Biochemist: The target is a HAD family hydrolase from Chloroflexota, possibly just one domain of it.

Target sequence: MNIYFDCDYTLITWDGKLRPKVEDTFRKLKEDGHDIYVWSGVGIRWLEVRRHNLEQYVTDCFHKPLFDYERKMQEFGIDPRPDIIVDDYLEITRFFGGIRITPYVYEKLDDRDMDKVYQFISSVSSNQRPDFTLNS

Starting nanobody: EVQLVESGGGLVQPGGSLRLSCAASGFNVIDYIMSWVRQAPGKGLEWVSYITDYDGITNYADSVKGRFTISRDNSKNTLYLQMNSLRAEDTASYYCARHDRFDPGDVVWGQGTLVTVSS

Backbone model:
Amino acid sequence: MNIYFDCDYTLITWDGKLRPKVEDTFRKLKEDGHDIYVWSGVGIRWLEVRRHNLEQYVTDCFHKPLFDYERKMQEFGIDPRPDIIVDDYLEITRFFGGIRITPYVYEKLDDRDMDKVYQFISSVSSNQRPDFTLNS
Amino acid sequence: EVQLVESGGGLVQPGGSLRLSCAASGFNVIDYIMSWVRQAPGKGLEWVSYITDYDGITNYADSVKGRFTISRDNSKNTLYLQMNSLRAEDTASYYCARHDRFDPGDVVWGQGTLVTVSS
Repeated sequence: MNIYFDCDYTLITWDGKLRPKVEDTFRKLKEDGHDIYVWSGVGIRWLEVRRHNLEQYVTDCFHKPLFDYERKMQEFGIDPRPDIIVDDYLEITRFFGGIRITPYVYEKLDDRDMDKVYQFISSVSSNQRPDFTLNS
Repeated sequence: EVQLVESGGGLVQPGGSLRLSCAASGFNVIDYIMSWVRQAPGKGLEWVSYITDYDGITNYADSVKGRFTISRDNSKNTLYLQMNSLRAEDTASYYCARHDRFDPGDVVWGQGTLVTVSS
């Protein structure tokens, strides 16, 4: 699947500190065969990805649409389309489909919401039925 | 003009309680992530609590969890911090801050209110 993560308040605090278990989650998602993208309304965040040594896991970074999503996807050149998004903002998760995560505003080292994100994505992937189950 | 004005600080004995207020103007508190941050004398900033925009999910630093409660009154456009079971180590200047969900670098700070916990 193509999995898009919001940057601020999803992966990092307001001042750029990395949420616990982000690297572990990205590593496991890559091992499971997913592609990981980072997008942000602030802009293209390769600098933040590199600052936290995450570039090996991230396939691409995009400017995130904040409104008029289908048109902005084309305008910003966002490809592939998200299969699941992870974002602290509820409305965008409703539009694209995905997980609303609790905002990570200040560093809290016992935060484990990234483990819940991995578990959810894992459960959705394992529930796919093979085509042959219909009358193989 | 966007402003935050804290009040309610003062001198209190250990085990006592105080309620801090943060009056906001130029914006609605429900539209932003709001936080309390403190600075003890000669120390760096330490975050205390925050409340999320709209759905009001709260979070607390371990040092205050179970003793402090963040809340807001949207009709008065005011953020609160209820501080119970106060300790000497809670002595600090307390600041409220506004965080923008869509522009995290846009942080607005108040001027602070001093809390002194002393026997």

Where is the site?

Structural biologist: It lies mostly on target loops, including Tyr9, Trp14, Tyr89 and the stretch from Pro103 to Lys108. Numbering is sequential along each chain, without an antibody scheme. All structures and outcomes here are computed predictions, untested by experiment.

Biochemist: So if I introduce R101E, does predicted binding go down? The binder's Arg101, in CDR3, forms a salt bridge with target Asp88, hydrogen-bonds to its backbone and rests against Tyr89.

Structural biologist: Yes, it is predicted to drop. Glu101 touches target Tyr9 and Tyr89 but sits near Asp6, Asp87 and Asp88, which probably repel it. The backbone of binder Asp100 also loses its hydrogen bond to target Tyr9. The starting design remains the incumbent.

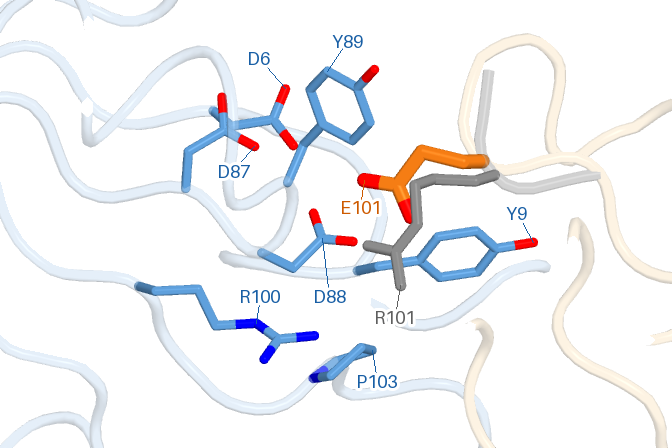
R101E beside target Asp6, Asp87, Asp88 and Tyr89, with the old side chain gray, the new one orange and target residues blue. Each close-up shows one of several predicted models, with close polar atoms joined by dashes; the text goes by what most predictions agree on, which may be fewer bonds.

Biochemist: In CDR1, Ser35 hydrogen-bonds to target Tyr106. How does S35R alter the interaction?

Structural biologist: The predicted interaction is greatly diminished. The nanobody cannot be placed reliably, so its new contacts are unknown. Arginine may simply be too long to fit beside that tyrosine.

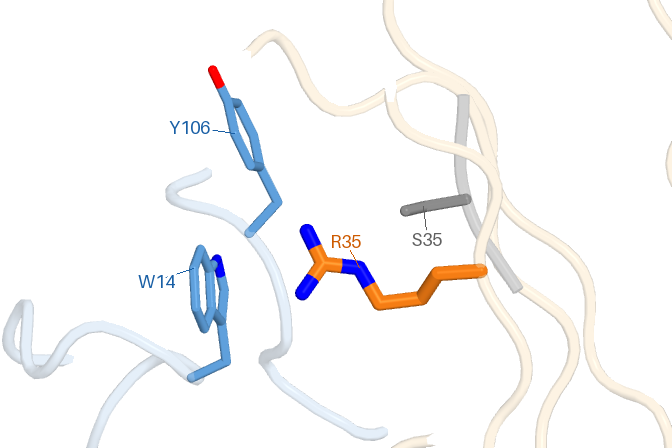
S35R with target Trp14 and Tyr106.

Biochemist: Would P104L likely compromise the binder's hold? Its Pro104, in CDR3, nestles against target Asp8, Tyr9 and Trp14.

Structural biologist: Yes, the predicted hold suffers badly. No dependable binding arrangement emerges, and I suspect that those residues leave too little room for leucine.

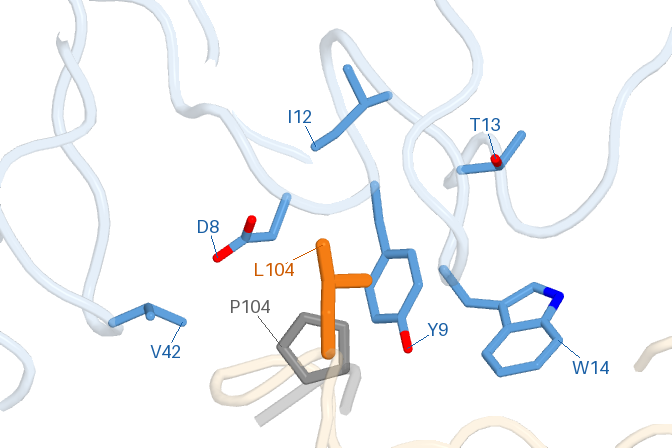
P104L with target Asp8, Tyr9 and Trp14.

Biochemist: Tyr50 in CDR2 lies against target Val105 and Tyr106 and hydrogen-bonds to the Pro103 backbone. Gain, loss or no change from Y50F?

Structural biologist: A predicted loss. Phe50 touches target Pro103 and Val105, but it lacks the hydroxyl for that hydrogen bond, which is the likely cost. Binder Asp100 also loses its bond to target Tyr9, and binder Pro104 its contact with target Trp14.

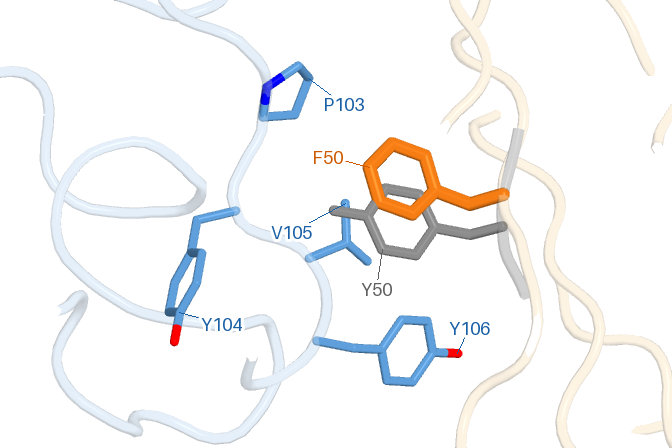
Y50F with target Pro103, Val105 and Tyr106.

Biochemist: Phe102 in CDR3 leans on target Leu66 and Tyr89. If I introduce F102D, does binding go down?

Structural biologist: Yes, predicted binding drops. Asp102 only grazes target Val42 and Leu66. A short, charged side chain is probably a poor partner for this greasy patch.

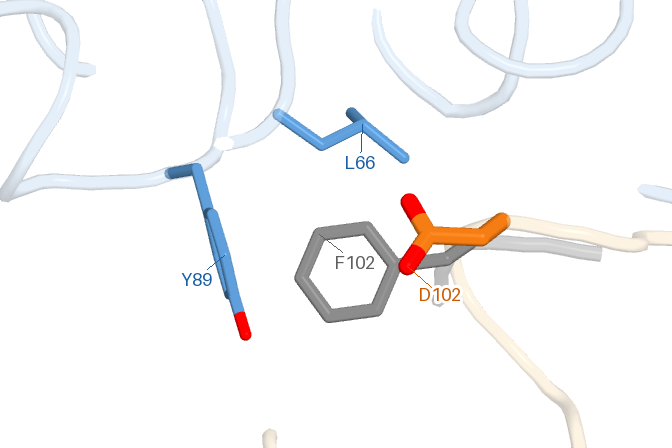
F102D with target Leu66 and Tyr89.

Biochemist: How do S35L, D55N and R101Y together alter the interaction? Binder Ser35 bonds to target Tyr106, while binder Asp55, in CDR2, and Arg101 pair with target Arg100 and Asp88, respectively.

Structural biologist: It is predicted to be sharply diminished, with no trustworthy placement to inspect. Giving up a hydrogen bond and both charge pairs could explain that, but I cannot single out one mutation.

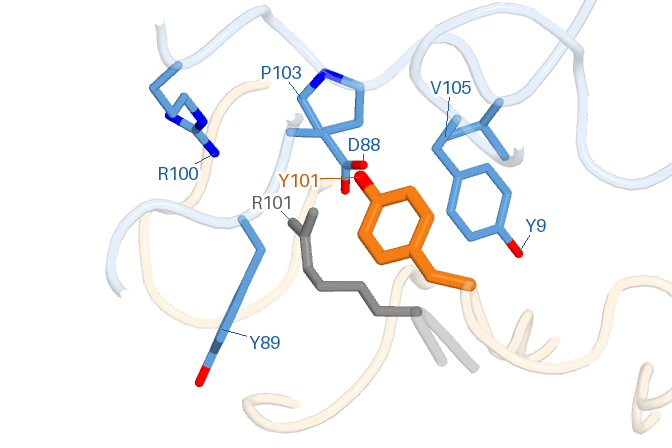
R101Y, overlaid on the earlier design's pose, with target Asp88, Tyr89 and Arg100.

Biochemist: Would I33L, P104R and V107M compromise the hold? Ile33 in CDR1 touches target Tyr9 and Val105. In CDR3, Pro104 meets target Asp8, Tyr9 and Trp14, and Val107 shares that tryptophan.

Structural biologist: Yes, the modelled hold is far weaker, and the geometry is uncertain. Crowding at binder position 104 would fit the leucine result, although the other mutations may contribute.

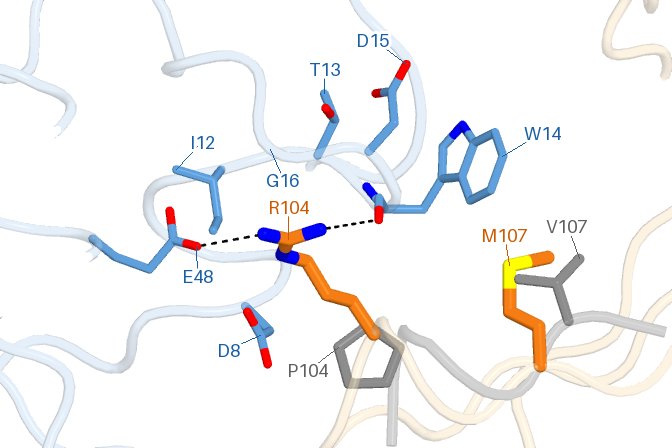
P104R and V107M with target Asp8, Trp14 and Asp15.

Biochemist: Gain, loss or no change from I57F, F102I and P104A? Ile57 in CDR2 skims target Arg100 and Thr102. Binder Phe102 covers target Leu66 and Tyr89, and binder Pro104 sits against target Asp8, Tyr9 and Trp14.

Structural biologist: A predicted gain, and this variant becomes the incumbent. Phe57 rests on target Thr102, Ile102 meets target Gly41 and Leu66, and Ala104 keeps the proline's partners. Binder Asp103 also gains contact with target Val42. Smaller side chains may let CDR3 settle more snugly, but this variant cannot apportion the credit.

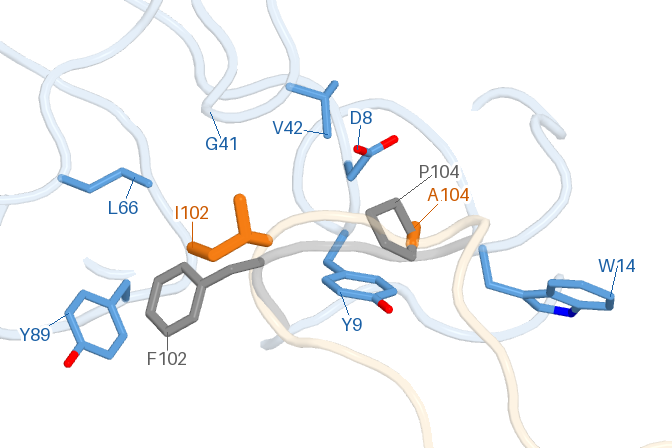
P104A and F102I with target Asp8, Tyr9, Trp14, Gly41 and Leu66.

Biochemist: Val29 in CDR1 has no lasting contact with the target. If I introduce V29I, does binding go down?

Structural biologist: No, it is predicted to hold about steady. Ile29 does not engage the target either, so the extra carbon probably has little to do. The incumbent keeps valine.

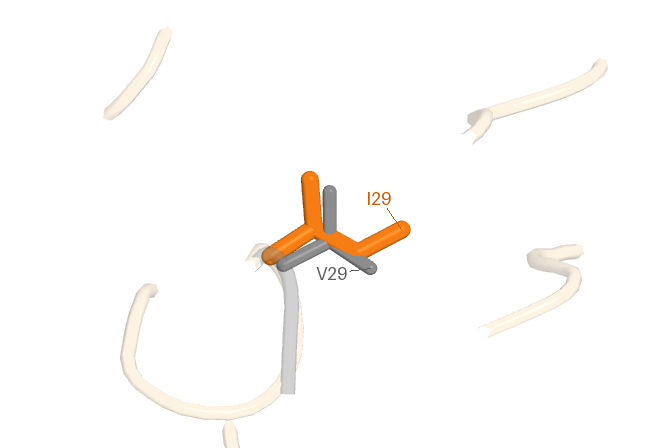
V29I, with no target residue close enough to draw.

Biochemist: How do D53I, D103G and G105T alter the interaction? Asp53 in CDR2 has no consistent target partner. In CDR3, Asp103 touches target Val42 and Gly105 brushes target Trp14.

Structural biologist: The computed interaction is diminished. Binder Ile53 and Tyr54 reach target Tyr89, and binder Ile33 reaches target Pro103. However, Gly103 makes only glancing contact, Thr105 makes nothing persistent, and binder Asp100 loses its backbone bond to target Tyr9. Loosening CDR3 may outweigh the added packing.

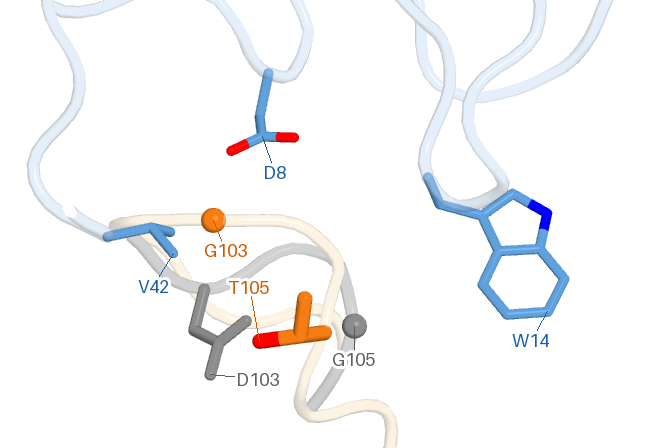
D103G and G105T with target Asp8, Trp14 and Val42.

Biochemist: Would Y50N, I102Q and D103S compromise the hold? Binder Tyr50 bonds to the target's Pro103 backbone, binder Ile102 meets target Gly41 and Leu66, and binder Asp103 touches target Val42.

Structural biologist: Yes, severely, according to the prediction, which offers no convincing arrangement of the complex. Trading a ring and a hydrophobic side chain for amides plausibly costs packing, in line with the earlier losses at positions 50 and 102, though the effects are not separable.

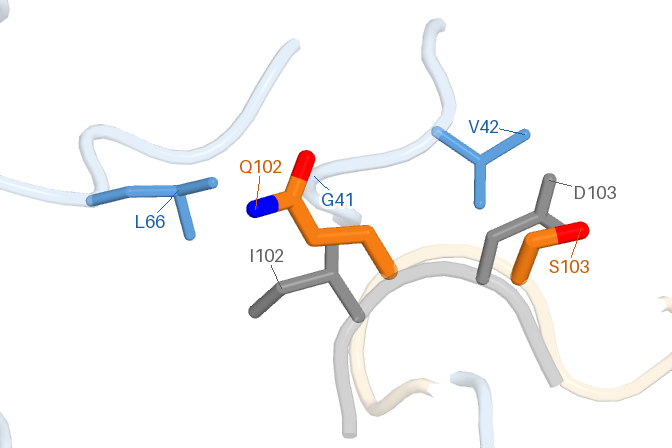
I102Q and D103S with target Gly41, Val42 and Leu66.

Biochemist: Binder Asp55 forms a salt bridge with target Arg100. Gain, loss or no change from D55E?

Structural biologist: Essentially no predicted change. Glu55 keeps the bridge, suggesting that either acid can reach. Binder Lys65 is no longer near the like charge of target Lys108, without evident benefit. Aspartate stays.

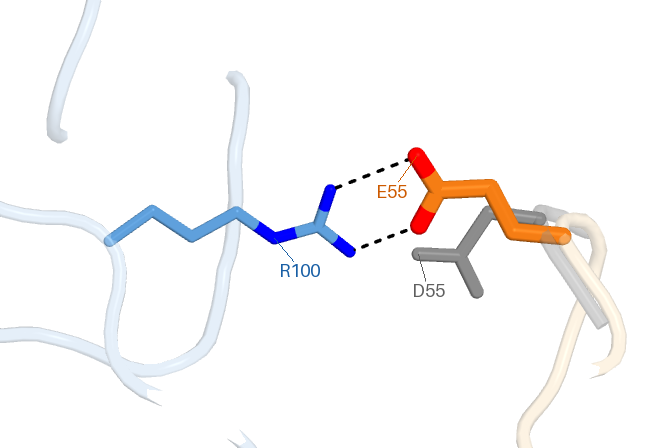
D55E with target Arg100.

Biochemist: Binder Phe57 rests on target Thr102. If I revert it with F57I, does binding go down?

Structural biologist: No, modelled binding stays about level. Ile57 just brushes target Arg100 and Ser136, and binder Asp103 comes near the like charge of target Asp8. The ring seems dispensable, so the earlier gain probably comes from F102I, P104A or both. The incumbent retains Phe57.

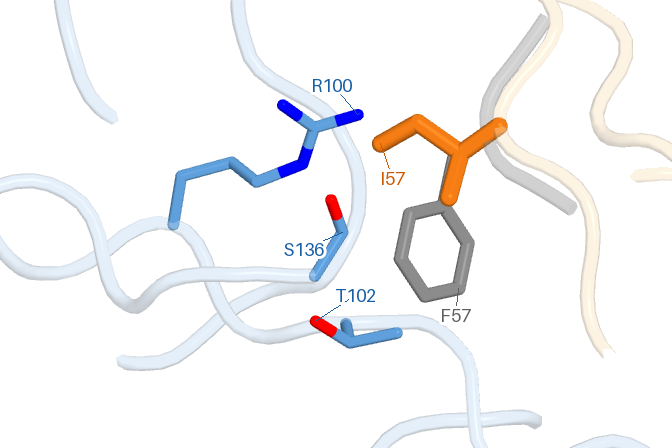
F57I with target Arg100, Thr102 and Ser136.

Biochemist: Tyr54 in CDR2 makes no sustained contact with the target. How does Y54P alter the interaction?

Structural biologist: The predicted interaction is enhanced, and the mutation is carried forward. Pro54 also lacks a stable target partner, but binder Asn59 regains the contact with target Lys108 seen in the starting design. Proline restricts the backbone and may steady CDR2, though the contacts alone do not establish that.

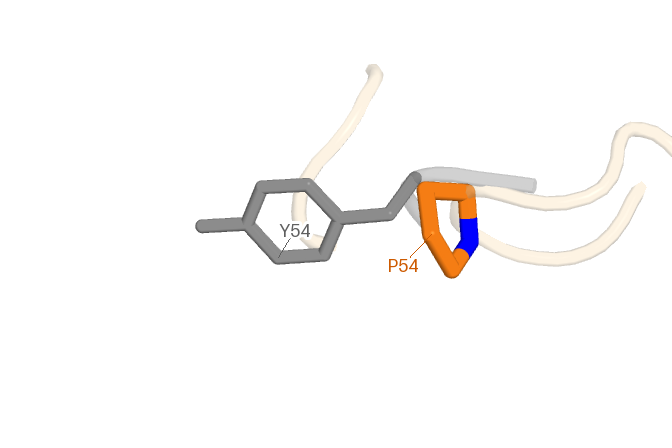
Y54P, with no target residue near enough to show.

Biochemist: Thr52 in CDR2 sits against target Pro103. Would T52S compromise the hold?

Structural biologist: Unlikely; the hold is predicted to tighten, and this variant becomes the incumbent. Ser52 lacks threonine's methyl group and only grazes target Pro103, so the contacts do not explain the gain.

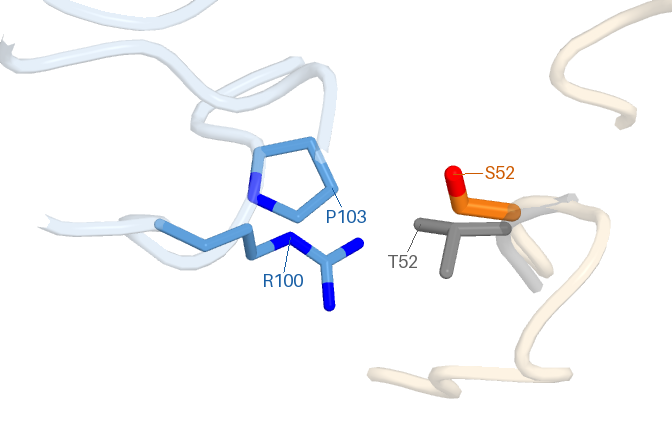
T52S with target Arg100 and Pro103.

Biochemist: Which design comes out best overall?

Structural biologist: The one carrying T52S, Y54P, I57F, F102I and P104A, which is predicted to bind far better than the start.

Its sequence: EVQLVESGGGLVQPGGSLRLSCAASGFNVIDYIMSWVRQAPGKGLEWVSYISDPDGFTNYADSVKGRFTISRDNSKNTLYLQMNSLRAEDTASYYCARHDRIDAGDVVWGQGTLVTVSS

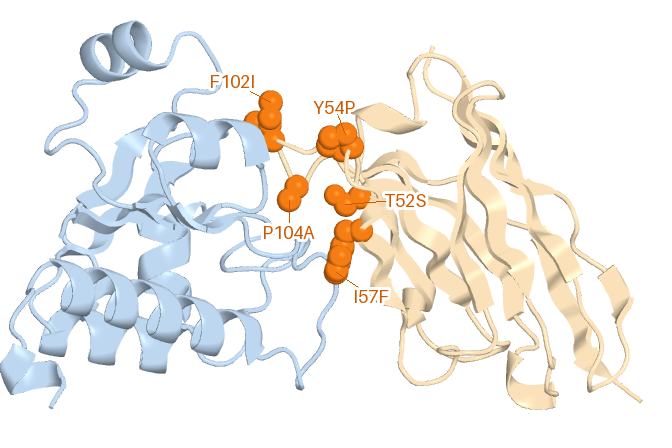
The final complex, with the target pale blue, the binder pale orange and side chains that differ from the start as orange spheres.

Biochemist: What does this target want from a binder?

Structural biologist: The predictions favor a close fit around its aromatic residues. Target Tyr106 is surrounded by binder Ser35, Val37, Trp47, Tyr50 and His99. Target Trp14 meets binder His99, Ala104, Val107 and Trp109, while target Tyr9 meets binder Ile33, Ala104 and the Asp100 backbone. Many of those positions are never varied alone.

On the binder, the predictions favor a small hydrogen-bonding residue at 35, tyrosine with its hydroxyl at 50, a hydrophobic side chain at 102 and a compact one at 104. Serine at 52 and proline at 54 help, perhaps through loop shape. Either acid serves at 55, and either isoleucine or phenylalanine at 57. They argue against long or bulky side chains at 35 and 104, and against acids at 101 and 102, although Arg101 is not among the final design's steady contacts.